Target, UPF0305 protein Mpet_1094 from Methanolacinia: MKASELFEAIKDDLSTISEYISLMKCIHETNSKDSATQSSILVEYDYAAYREIMNEACPNPDIVIESDRVEEFREALNRYFDEYAPGETDLRCYVTNISLYLVFIAKKPLHPPGIDVPDLKVIKGEDGHYYCSRKGKIFDGEPTLCRYCVCRPI

Starting design, an 86-residue minibinder: MSSEKRKKLREKAKKLFDVTDEELEEFEKKAKEIMKSGKGDEIKEKIKKVKNIDELDELMEDDIEFMVYVGLMSIAARLAKIVLKF

Predicted complex (target, then binder):
């Protein structure tokens, strides 16, 4: 499929959760004044991606994306949400579509560059590539989506 | 809601994670309901003025406004917790 086709599908799906988006916008407007928490960094990163999706043109719209890889990642995300956030329909839609955008279209990490917490550090190298401390590691008993992330191992 | 119960909820909410899962879920539901109502825009403007949680009692005199703020922060924390685990 073309990147532009996936991009439009992402926009269409996000348009179905306008009430959840209104909540995210309110949170963004509050966070920008006070917050330095890791929770705020994660929320703001996804909201910035949302704004790119809705307000900017698709980058590299004619690039071909393997449909099988897109569906494989959707299934992995669905299994993840079934286990860790069952019943969170709007959250699933929001995070899934932003994750598809980040991985296949924007070519950006699933986690914000600059995050530095136990077991998760993401940096942008001087070579322009992203590096992550989680990349390639096996977490005990938990599913990982790192195999889809653009980051290289640290 | 009684004055004493309200005061306890405000103190708990200042720490965000001292509130029970059931209380957080109620606050989230209230936030969603109120943000859809005709009062949503007014409450949104008050929420934008919050610079830190310590001034919350001064800015949000109505329990409903306070519950909406806590509900929004709980929604954000839930999203962040899920995304962090990726």
């Amino acid at each position: 499929m073309k990147a532009s086709e996936l991009f439009e599908a992402i926009k269409d799906d996000l348009s179905t959760i306008s009430e959840y988006i209104s909540l995210m916008k309110c949170i963004h407007e509050t966070n920008s004044k006070d917050s330095a928490t890791q929770s705020s960094i994660l929320v703001e990163y996804d909201y910035a991606a949302y704004r790119e999706i809705m307000n900017e043109a698709c980058p590299n719209p004619d690039i071909v994306i393997e449909s099988d890889r897109v569906e494989e990642f959707r299934e992995a995300l669905n299994r993840y949400f079934d286990e860790y956030a069952p019943g969170e329909t709007d959250l699933r839609c929001y995070v899934t579509n932003i994750s598809l955008y980040l991985v296949f279209i924007a070519k950006k990490p699933l986690h914000p560059p600059g995050i530095d917490v136990p077991d998760l550090k993401v940096i942008k190298g001087e070579d322009g590539h992203y590096y992550c401390s989680r990349k390639g590691k096996i977490f005990d008993g938990e599913p990982t989506l790192c195999r889809y992330c653009v980051c290289r191992p640290i | 809601m009684s004055s004493e119960k309200r005061k306890k909820l405000r103190e708990k909410a200042k720490k965000l994670f001292d509130v029970t899962d059931e209380e957080l879920e109620e606050f989230e539901k209230k936030a969603k309901e109120i943000m859809k109502s005709g009062k949503g825009d007014e409450i949104k403007e008050k929420i934008k003025k919050v610079k830190n949680i310590d001034e919350l009692d001064e800015l949000m005199e109505d329990d409903i406004e306070f519950m909406v703020y806590v509900g929004l922060m709980s929604i954000a924390a839930r999203l962040a917790k899920i995304v962090l685990k990726f």

The site was largely helical. The binder's fifth helix and tail lay along target Ile27, Leu42, Val43, Tyr80, Tyr84, Leu91 and Val95, while its second and third helices reached toward target Glu19 to Thr30. All structures and outcomes here were computed, and none was confirmed by experiment. Below, mutated residues are the binder's and their contact partners are the target's.

Trial 1 combined Ala77→Val, Leu79→Ile and Leu84→Ile. Ala77 had grazed Ser39, Leu79 had rested against Val43, Leu91 and Tyr94, and Leu84 against Leu42. The variant was a much poorer predicted binder. It moved on the target, and Ile79 traded Tyr94 for Met24, while Ile84 kept the old contacts. Three β-branched side chains may have suited the helix badly.

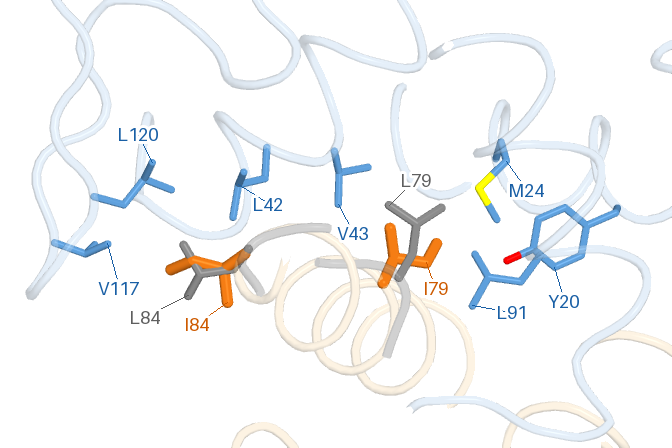
Leu79→Ile and Leu84→Ile near target Leu42, Val43 and Leu91, with old side chains gray, new ones orange and target residues blue. Each close-up shows one of several predicted models, with close polar atoms joined by dashes; some don't hold up in repeat predictions, and the text doesn't count them.

Trial 2 made Ala77→Asn, Leu79→Met and Lys85→Gly. Ala77 and Leu79 had the contacts just described, and Lys85 had lain against Tyr80 and Tyr84. The predicted effect was strongly negative. No reliable placement emerged, though glycine would be expected to loosen the helix and leave both tyrosines uncovered.

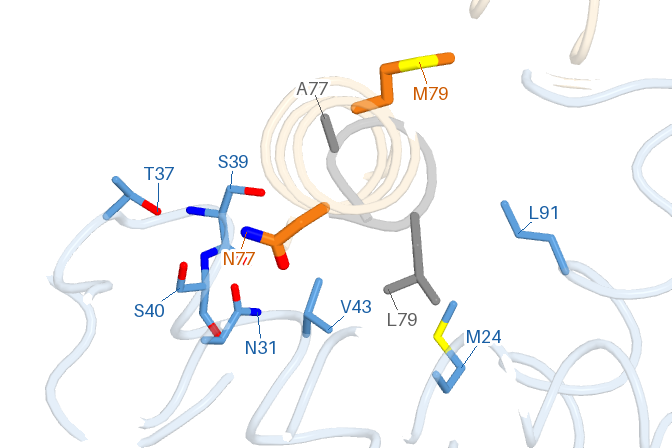
Leu79→Met and Ala77→Asn, overlaid on the earlier pose, near target Ser39, Val43 and Leu91.

Trial 3 paired Asn52→Ala, at a residue that brushed Asp34, with Lys85→Glu, beside the two tyrosines. The modelled interface deteriorated. The binder shifted, Ala52 found no lasting partner, and Glu85 only skimmed Tyr80 and Arg134. A shorter, acidic side chain probably covered the rings less well.

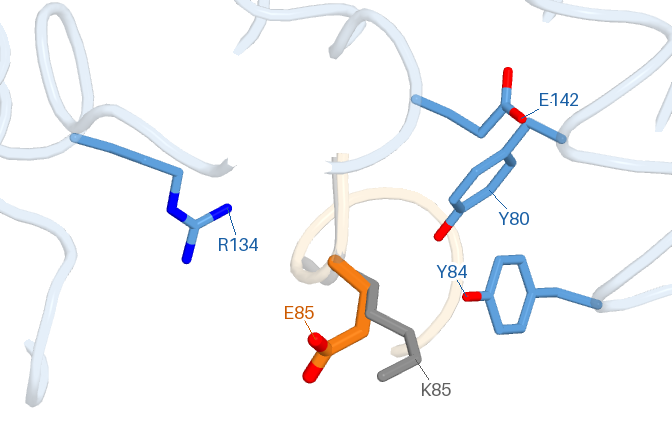
Lys85→Glu with target Tyr80, Tyr84 and Arg134.

Trial 4 tested Lys85→Phe and Phe86→Gln. Next to the tyrosine contacts of Lys85, Phe86 had nestled among Leu77, Tyr80, Val95 and Leu145. Binding was predicted to be far weaker. The complex was too uncertain to interpret, but a polar amide seemed a poor match for that greasy patch.

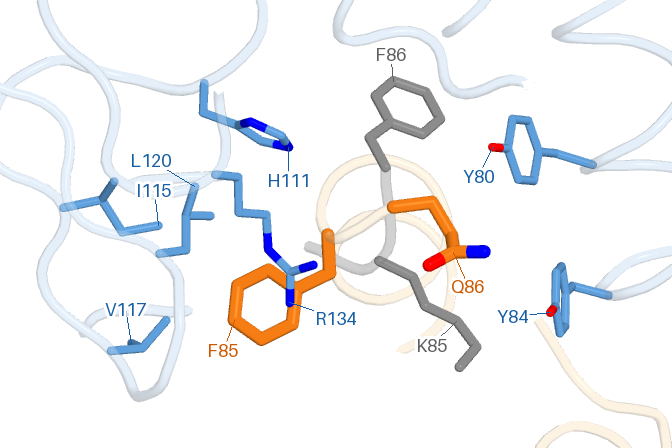
Lys85→Phe and Phe86→Gln near target Tyr80, Tyr84 and His111.

Trial 5 introduced Lys51→Tyr, where lysine had just reached Lys33, and Lys85→Arg, again at the tyrosine pair. This was a better predicted binder and became the working design. Arg85 kept both ring contacts, hydrogen-bonded to Tyr84 and formed a salt bridge with Asp140, while Tyr51 lightly touched Tyr20, Leu23 and Glu88. Arginine's flat, hydrogen-bonding tip plausibly suited the tyrosines. However, the binder also moved, bringing its Ile43 and Lys46 onto the target, so the cause was not isolated.

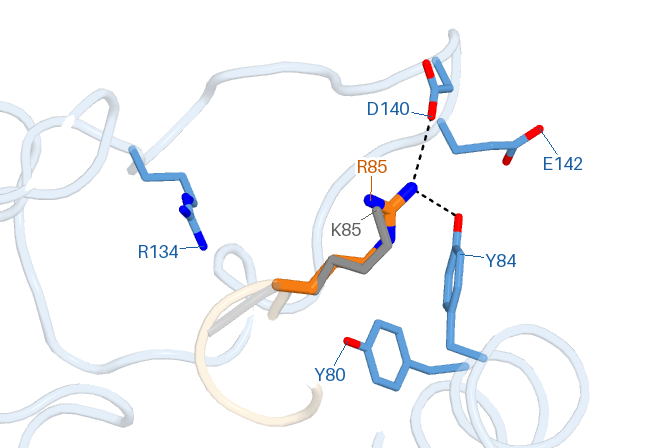
Lys85→Arg with target Tyr80, Tyr84 and Asp140.

Trial 6 made Arg78→Ala and Phe86→Leu. Arg78 had formed a salt bridge with Glu88 and a hydrogen bond to the Tyr84 backbone, and Phe86 had touched Leu77, Tyr80, Phe81, Val95 and Leu145. The modelled interface improved, and both mutations joined the working design. Ala78 made no lasting contact. Leu86 lay against Tyr80 and Leu145 and gained a backbone hydrogen bond to Tyr80. Smaller side chains may have let the helix settle, since binder Met73 and Leu79 picked up target Thr30 and Met24, respectively.

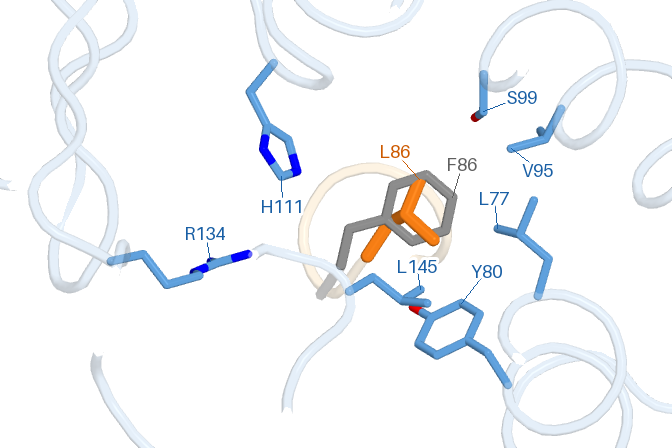
Phe86→Leu with target Leu77, Tyr80, Val95 and Leu145.

Trial 7 brought in Leu79→Phe and Ile82→Phe. Leu79 had sat among Met24, Val43, Leu91 and Tyr94, and Ile82 among Phe81, Tyr84, Ala85 and Leu91. The pair was expected to hurt badly. The binder could not be placed with confidence, so crowding by either ring remained a guess.

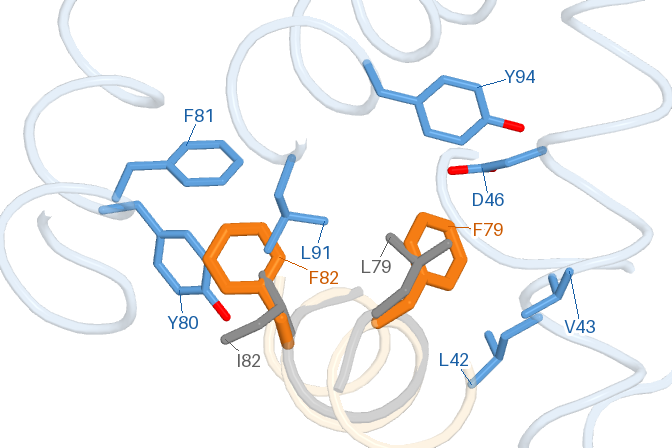
Leu79→Phe and Ile82→Phe near target Val43, Phe81, Leu91 and Tyr94.

Trial 8 coupled Ile82→Phe, in that same pocket, with Lys30→Arg, at a residue without a regular partner. The result was a far poorer predicted binder. Arg30 formed a salt bridge with Asp34, and Phe82 reached Tyr80 and Val95 but left Tyr84. Binder Leu79 lost target Leu91, suggesting that the ring displaced its neighbour.

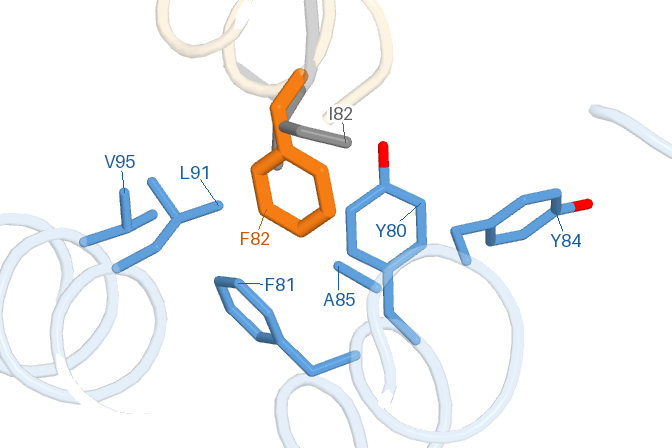
Ile82→Phe among target Tyr80, Phe81, Leu91 and Val95.

Trial 9 paired Leu79→Phe, in the pocket by Val43 and Leu91, with Ala80→Val, where alanine had met Ser39 and Leu42. Predicted binding weakened sharply. Phe79 added Leu42, Asp46 and Val95 to its partners, but Val80 lost Leu42, and binder Met73 left target Thr30. Valine may have been too bulky for the close approach of the helices.

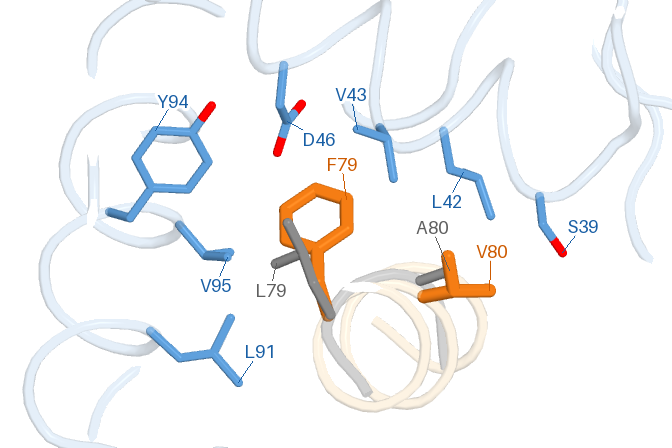
Leu79→Phe and Ala80→Val near target Ser39, Leu42, Val43 and Tyr94.

Trial 10 combined Ala80→Val, facing Ser39 and Leu42, with Ile82→Phe, facing Phe81 and Leu91. The predicted effect was large and negative. No dependable complex was obtained, although crowding at either position would have fitted the earlier trials.

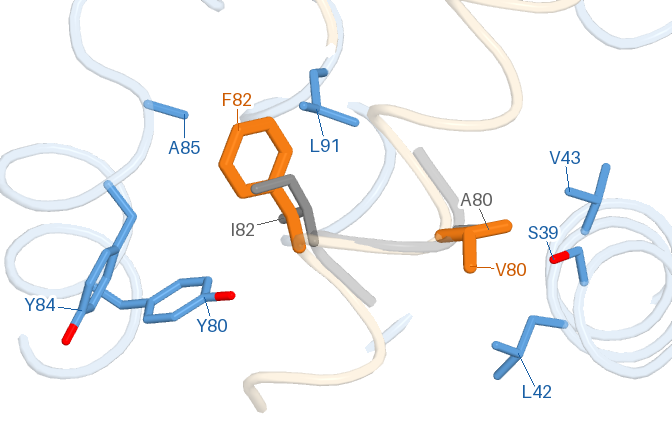
Ala80→Val and Ile82→Phe near target Ser39, Leu42, Tyr80 and Leu91.

Trial 11 made Lys46→Arg and Ile75→Leu. Lys46 had formed a salt bridge with Glu19 and lain along Ser22 and Leu23, and Ile75 had touched Ile27. The variant was predicted to bind much more weakly. Its placement was uncertain, leaving no contacts to explain why such conservative changes cost so much.

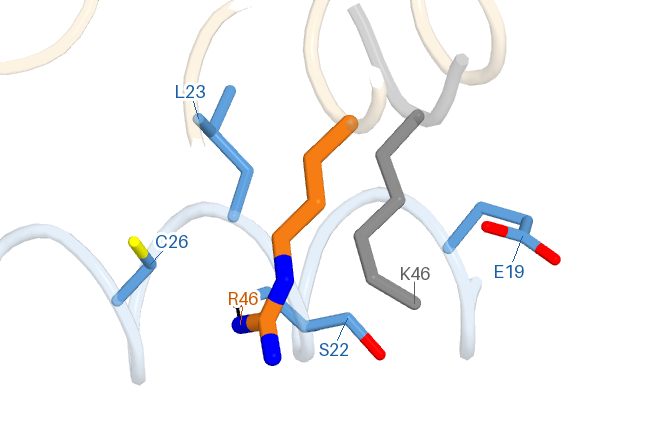
Lys46→Arg with target Glu19, Ser22 and Leu23.

Trial 12 joined Lys46→Leu, at the Glu19 salt bridge, to Ala80→Val by Leu42 and Ile82→Phe by Phe81. The modelled interface deteriorated greatly. Leu46 kept Ser22 and Leu23, Val80 kept both partners, and Phe82 exchanged Tyr84 for Tyr80. Binder Tyr69 and Met73 came off target Thr30, and binder Leu79 off target Met24, as though added bulk had levered the helix away.

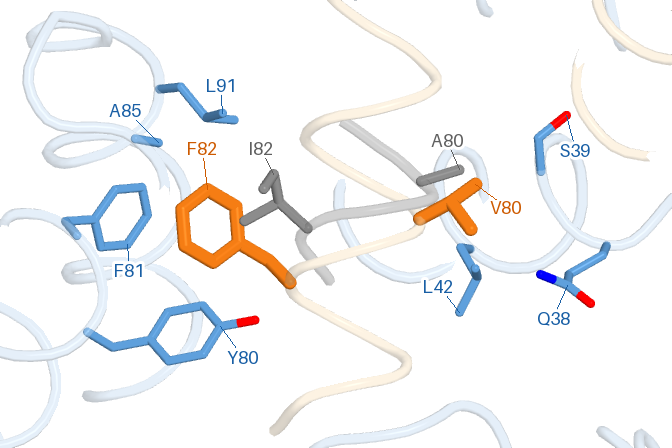
Ala80→Val and Ile82→Phe with target Ser39, Leu42, Tyr80 and Phe81.

Trial 13 comprised Lys46→Leu, Gly71→Ile and Leu79→Phe. Lys46 had met Glu19, Ser22 and Leu23, Gly71 had no regular partner, and Leu79 had met Met24, Val43, Leu91 and Tyr94. The variant was predicted to bind more tightly and became the working design. Leu46 touched the same three residues without a salt bridge, and Phe79 extended its reach to Asp46 and Val95. Ile71 stayed off the target but may have steadied the helix. The ring probably filled its pocket better, and its earlier setbacks may have come from the accompanying Phe82 or Val80, though no single mutation could be credited.

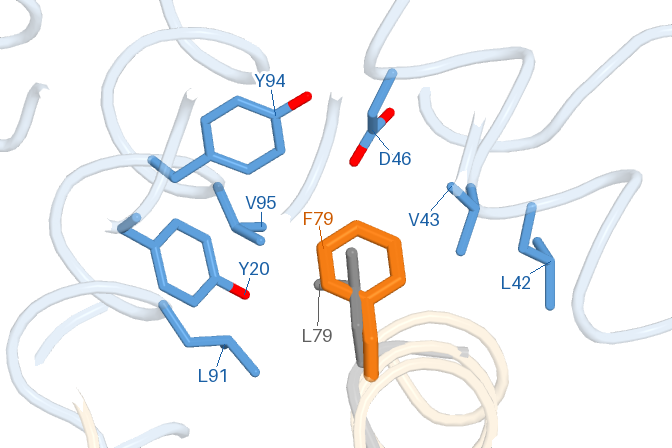
Leu79→Phe among target Val43, Asp46, Leu91, Tyr94 and Val95.

Trial 14 applied Lys30→Arg and Ile82→Phe to this working design, in which Lys30 paired with Asp34 and Ile82 touched Phe81, Ala85 and Leu91. The outcome was a much poorer predicted binder. The binder moved, Arg30 switched to Asn31, and Phe82 touched only Tyr80 and Tyr84. Binder Arg85 also lost its hydrogen bond to target Tyr84. The pocket at 82 apparently accommodated a ring poorly.

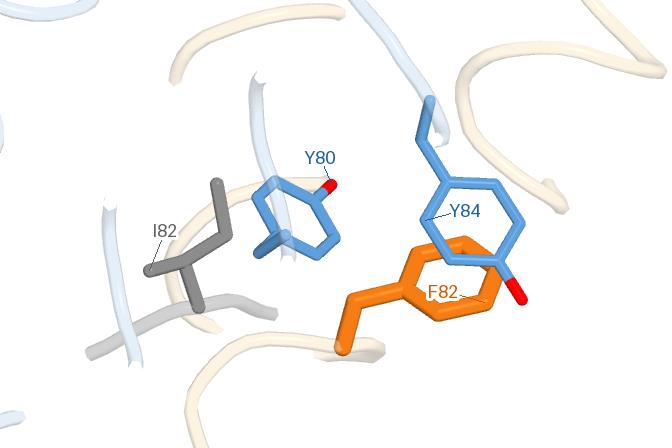
Ile82→Phe with target Tyr80 and Tyr84, the old binder overlaid on the new pose.

Trial 15 made Phe17→Ala, at a residue that skimmed Glu88, and Ala76→Ile, at one lying against Ile27. These were expected to hurt considerably. Ala17 had no lasting contact, and Ile76 added Ser39, but binder Leu72, Ile75 and Phe79 each lost a partner. Isoleucine may have wedged the helices apart, or losing Phe17 may have loosened the binder's fold.

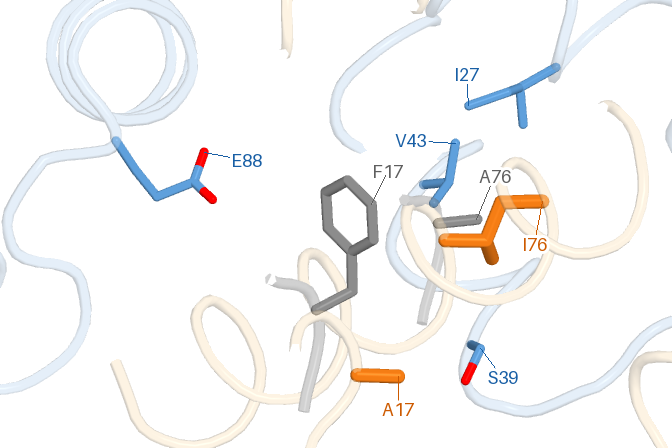
Ala76→Ile and Phe17→Ala near target Ile27, Ser39 and Glu88.

Trial 16 tested Tyr51→Leu, Met73→His and Leu86→Gln. Tyr51 had hydrogen-bonded to Glu88, Met73 had brushed Thr30, and Leu86 had rested on Tyr80 and Leu145. The predicted effect was strongly negative. No trustworthy placement resulted, but leucine could not have kept the Glu88 bond, and glutamine again put a polar group at a nonpolar patch.

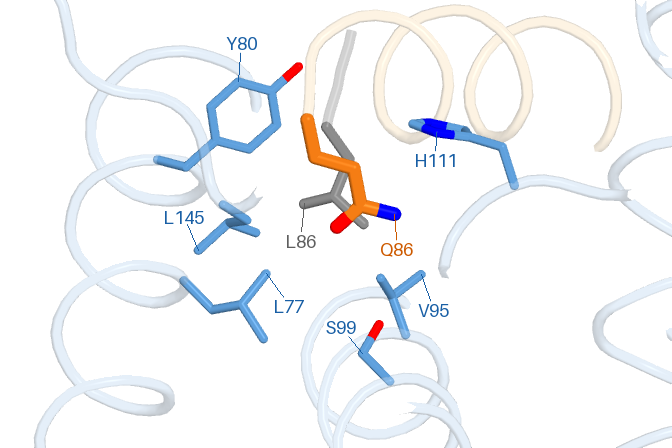
Leu86→Gln near target Tyr80, Val95 and Leu145.

Trial 17 paired Ala80→Asn, facing Ser39 and Leu42, with Arg85→Glu, where arginine had covered Tyr80 and Tyr84. Binding was predicted to be far weaker. The binder shifted, leaving Asn80 just grazing His111 and Glu85 just grazing Asp140. Asparagine was probably too large and polar for its spot, and glutamate may have been repelled by the nearby acid.

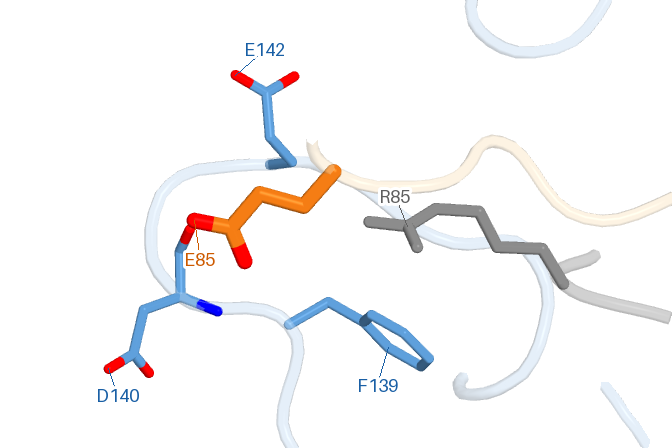
Arg85→Glu near target Phe139, Asp140 and Glu142, the old binder overlaid on the new pose.

The best design overall came from trial 13 and carried Lys46→Leu, Lys51→Tyr, Gly71→Ile, Arg78→Ala, Leu79→Phe, Lys85→Arg and Phe86→Leu. It was a far better predicted binder than the start, with a confidently modelled interface.

Final sequence: MSSEKRKKLREKAKKLFDVTDEELEEFEKKAKEIMKSGKGDEIKELIKKVYNIDELDELMEDDIEFMVYVILMSIAAAFAKIVLRL

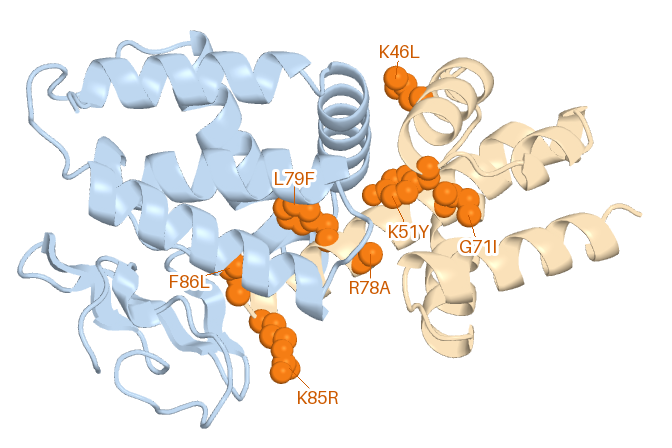
The final complex, with the target pale blue, the binder pale orange and side chains that differ from the start as orange spheres.

The predictions favored an interface carried by the binder's fifth helix and tail, with side chains sized to each pocket. That meant phenylalanine at 79 among target Val43, Leu91, Tyr94 and Val95, isoleucine at 82 against target Phe81 and Leu91, and alanine at 76 and 80, facing target Ile27 and Leu42. Binder Val83 and Leu84 added nonpolar contacts and backbone hydrogen bonds to target His111, with Leu84 also bonding to target Arg134. Position 85 did best with arginine over the target's tyrosine pair, and 86 with leucine. On the third helix, Leu46 covered target Leu23 and Tyr51 bonded to target Glu88, while the salt bridges from binder 46 and 78 appeared dispensable. Since mutations were always tested in groups, these preferences remained inferences. The predictions argued against a ring at 82, anything larger than alanine at 76 or 80, glutamate at 85 and glutamine at 86.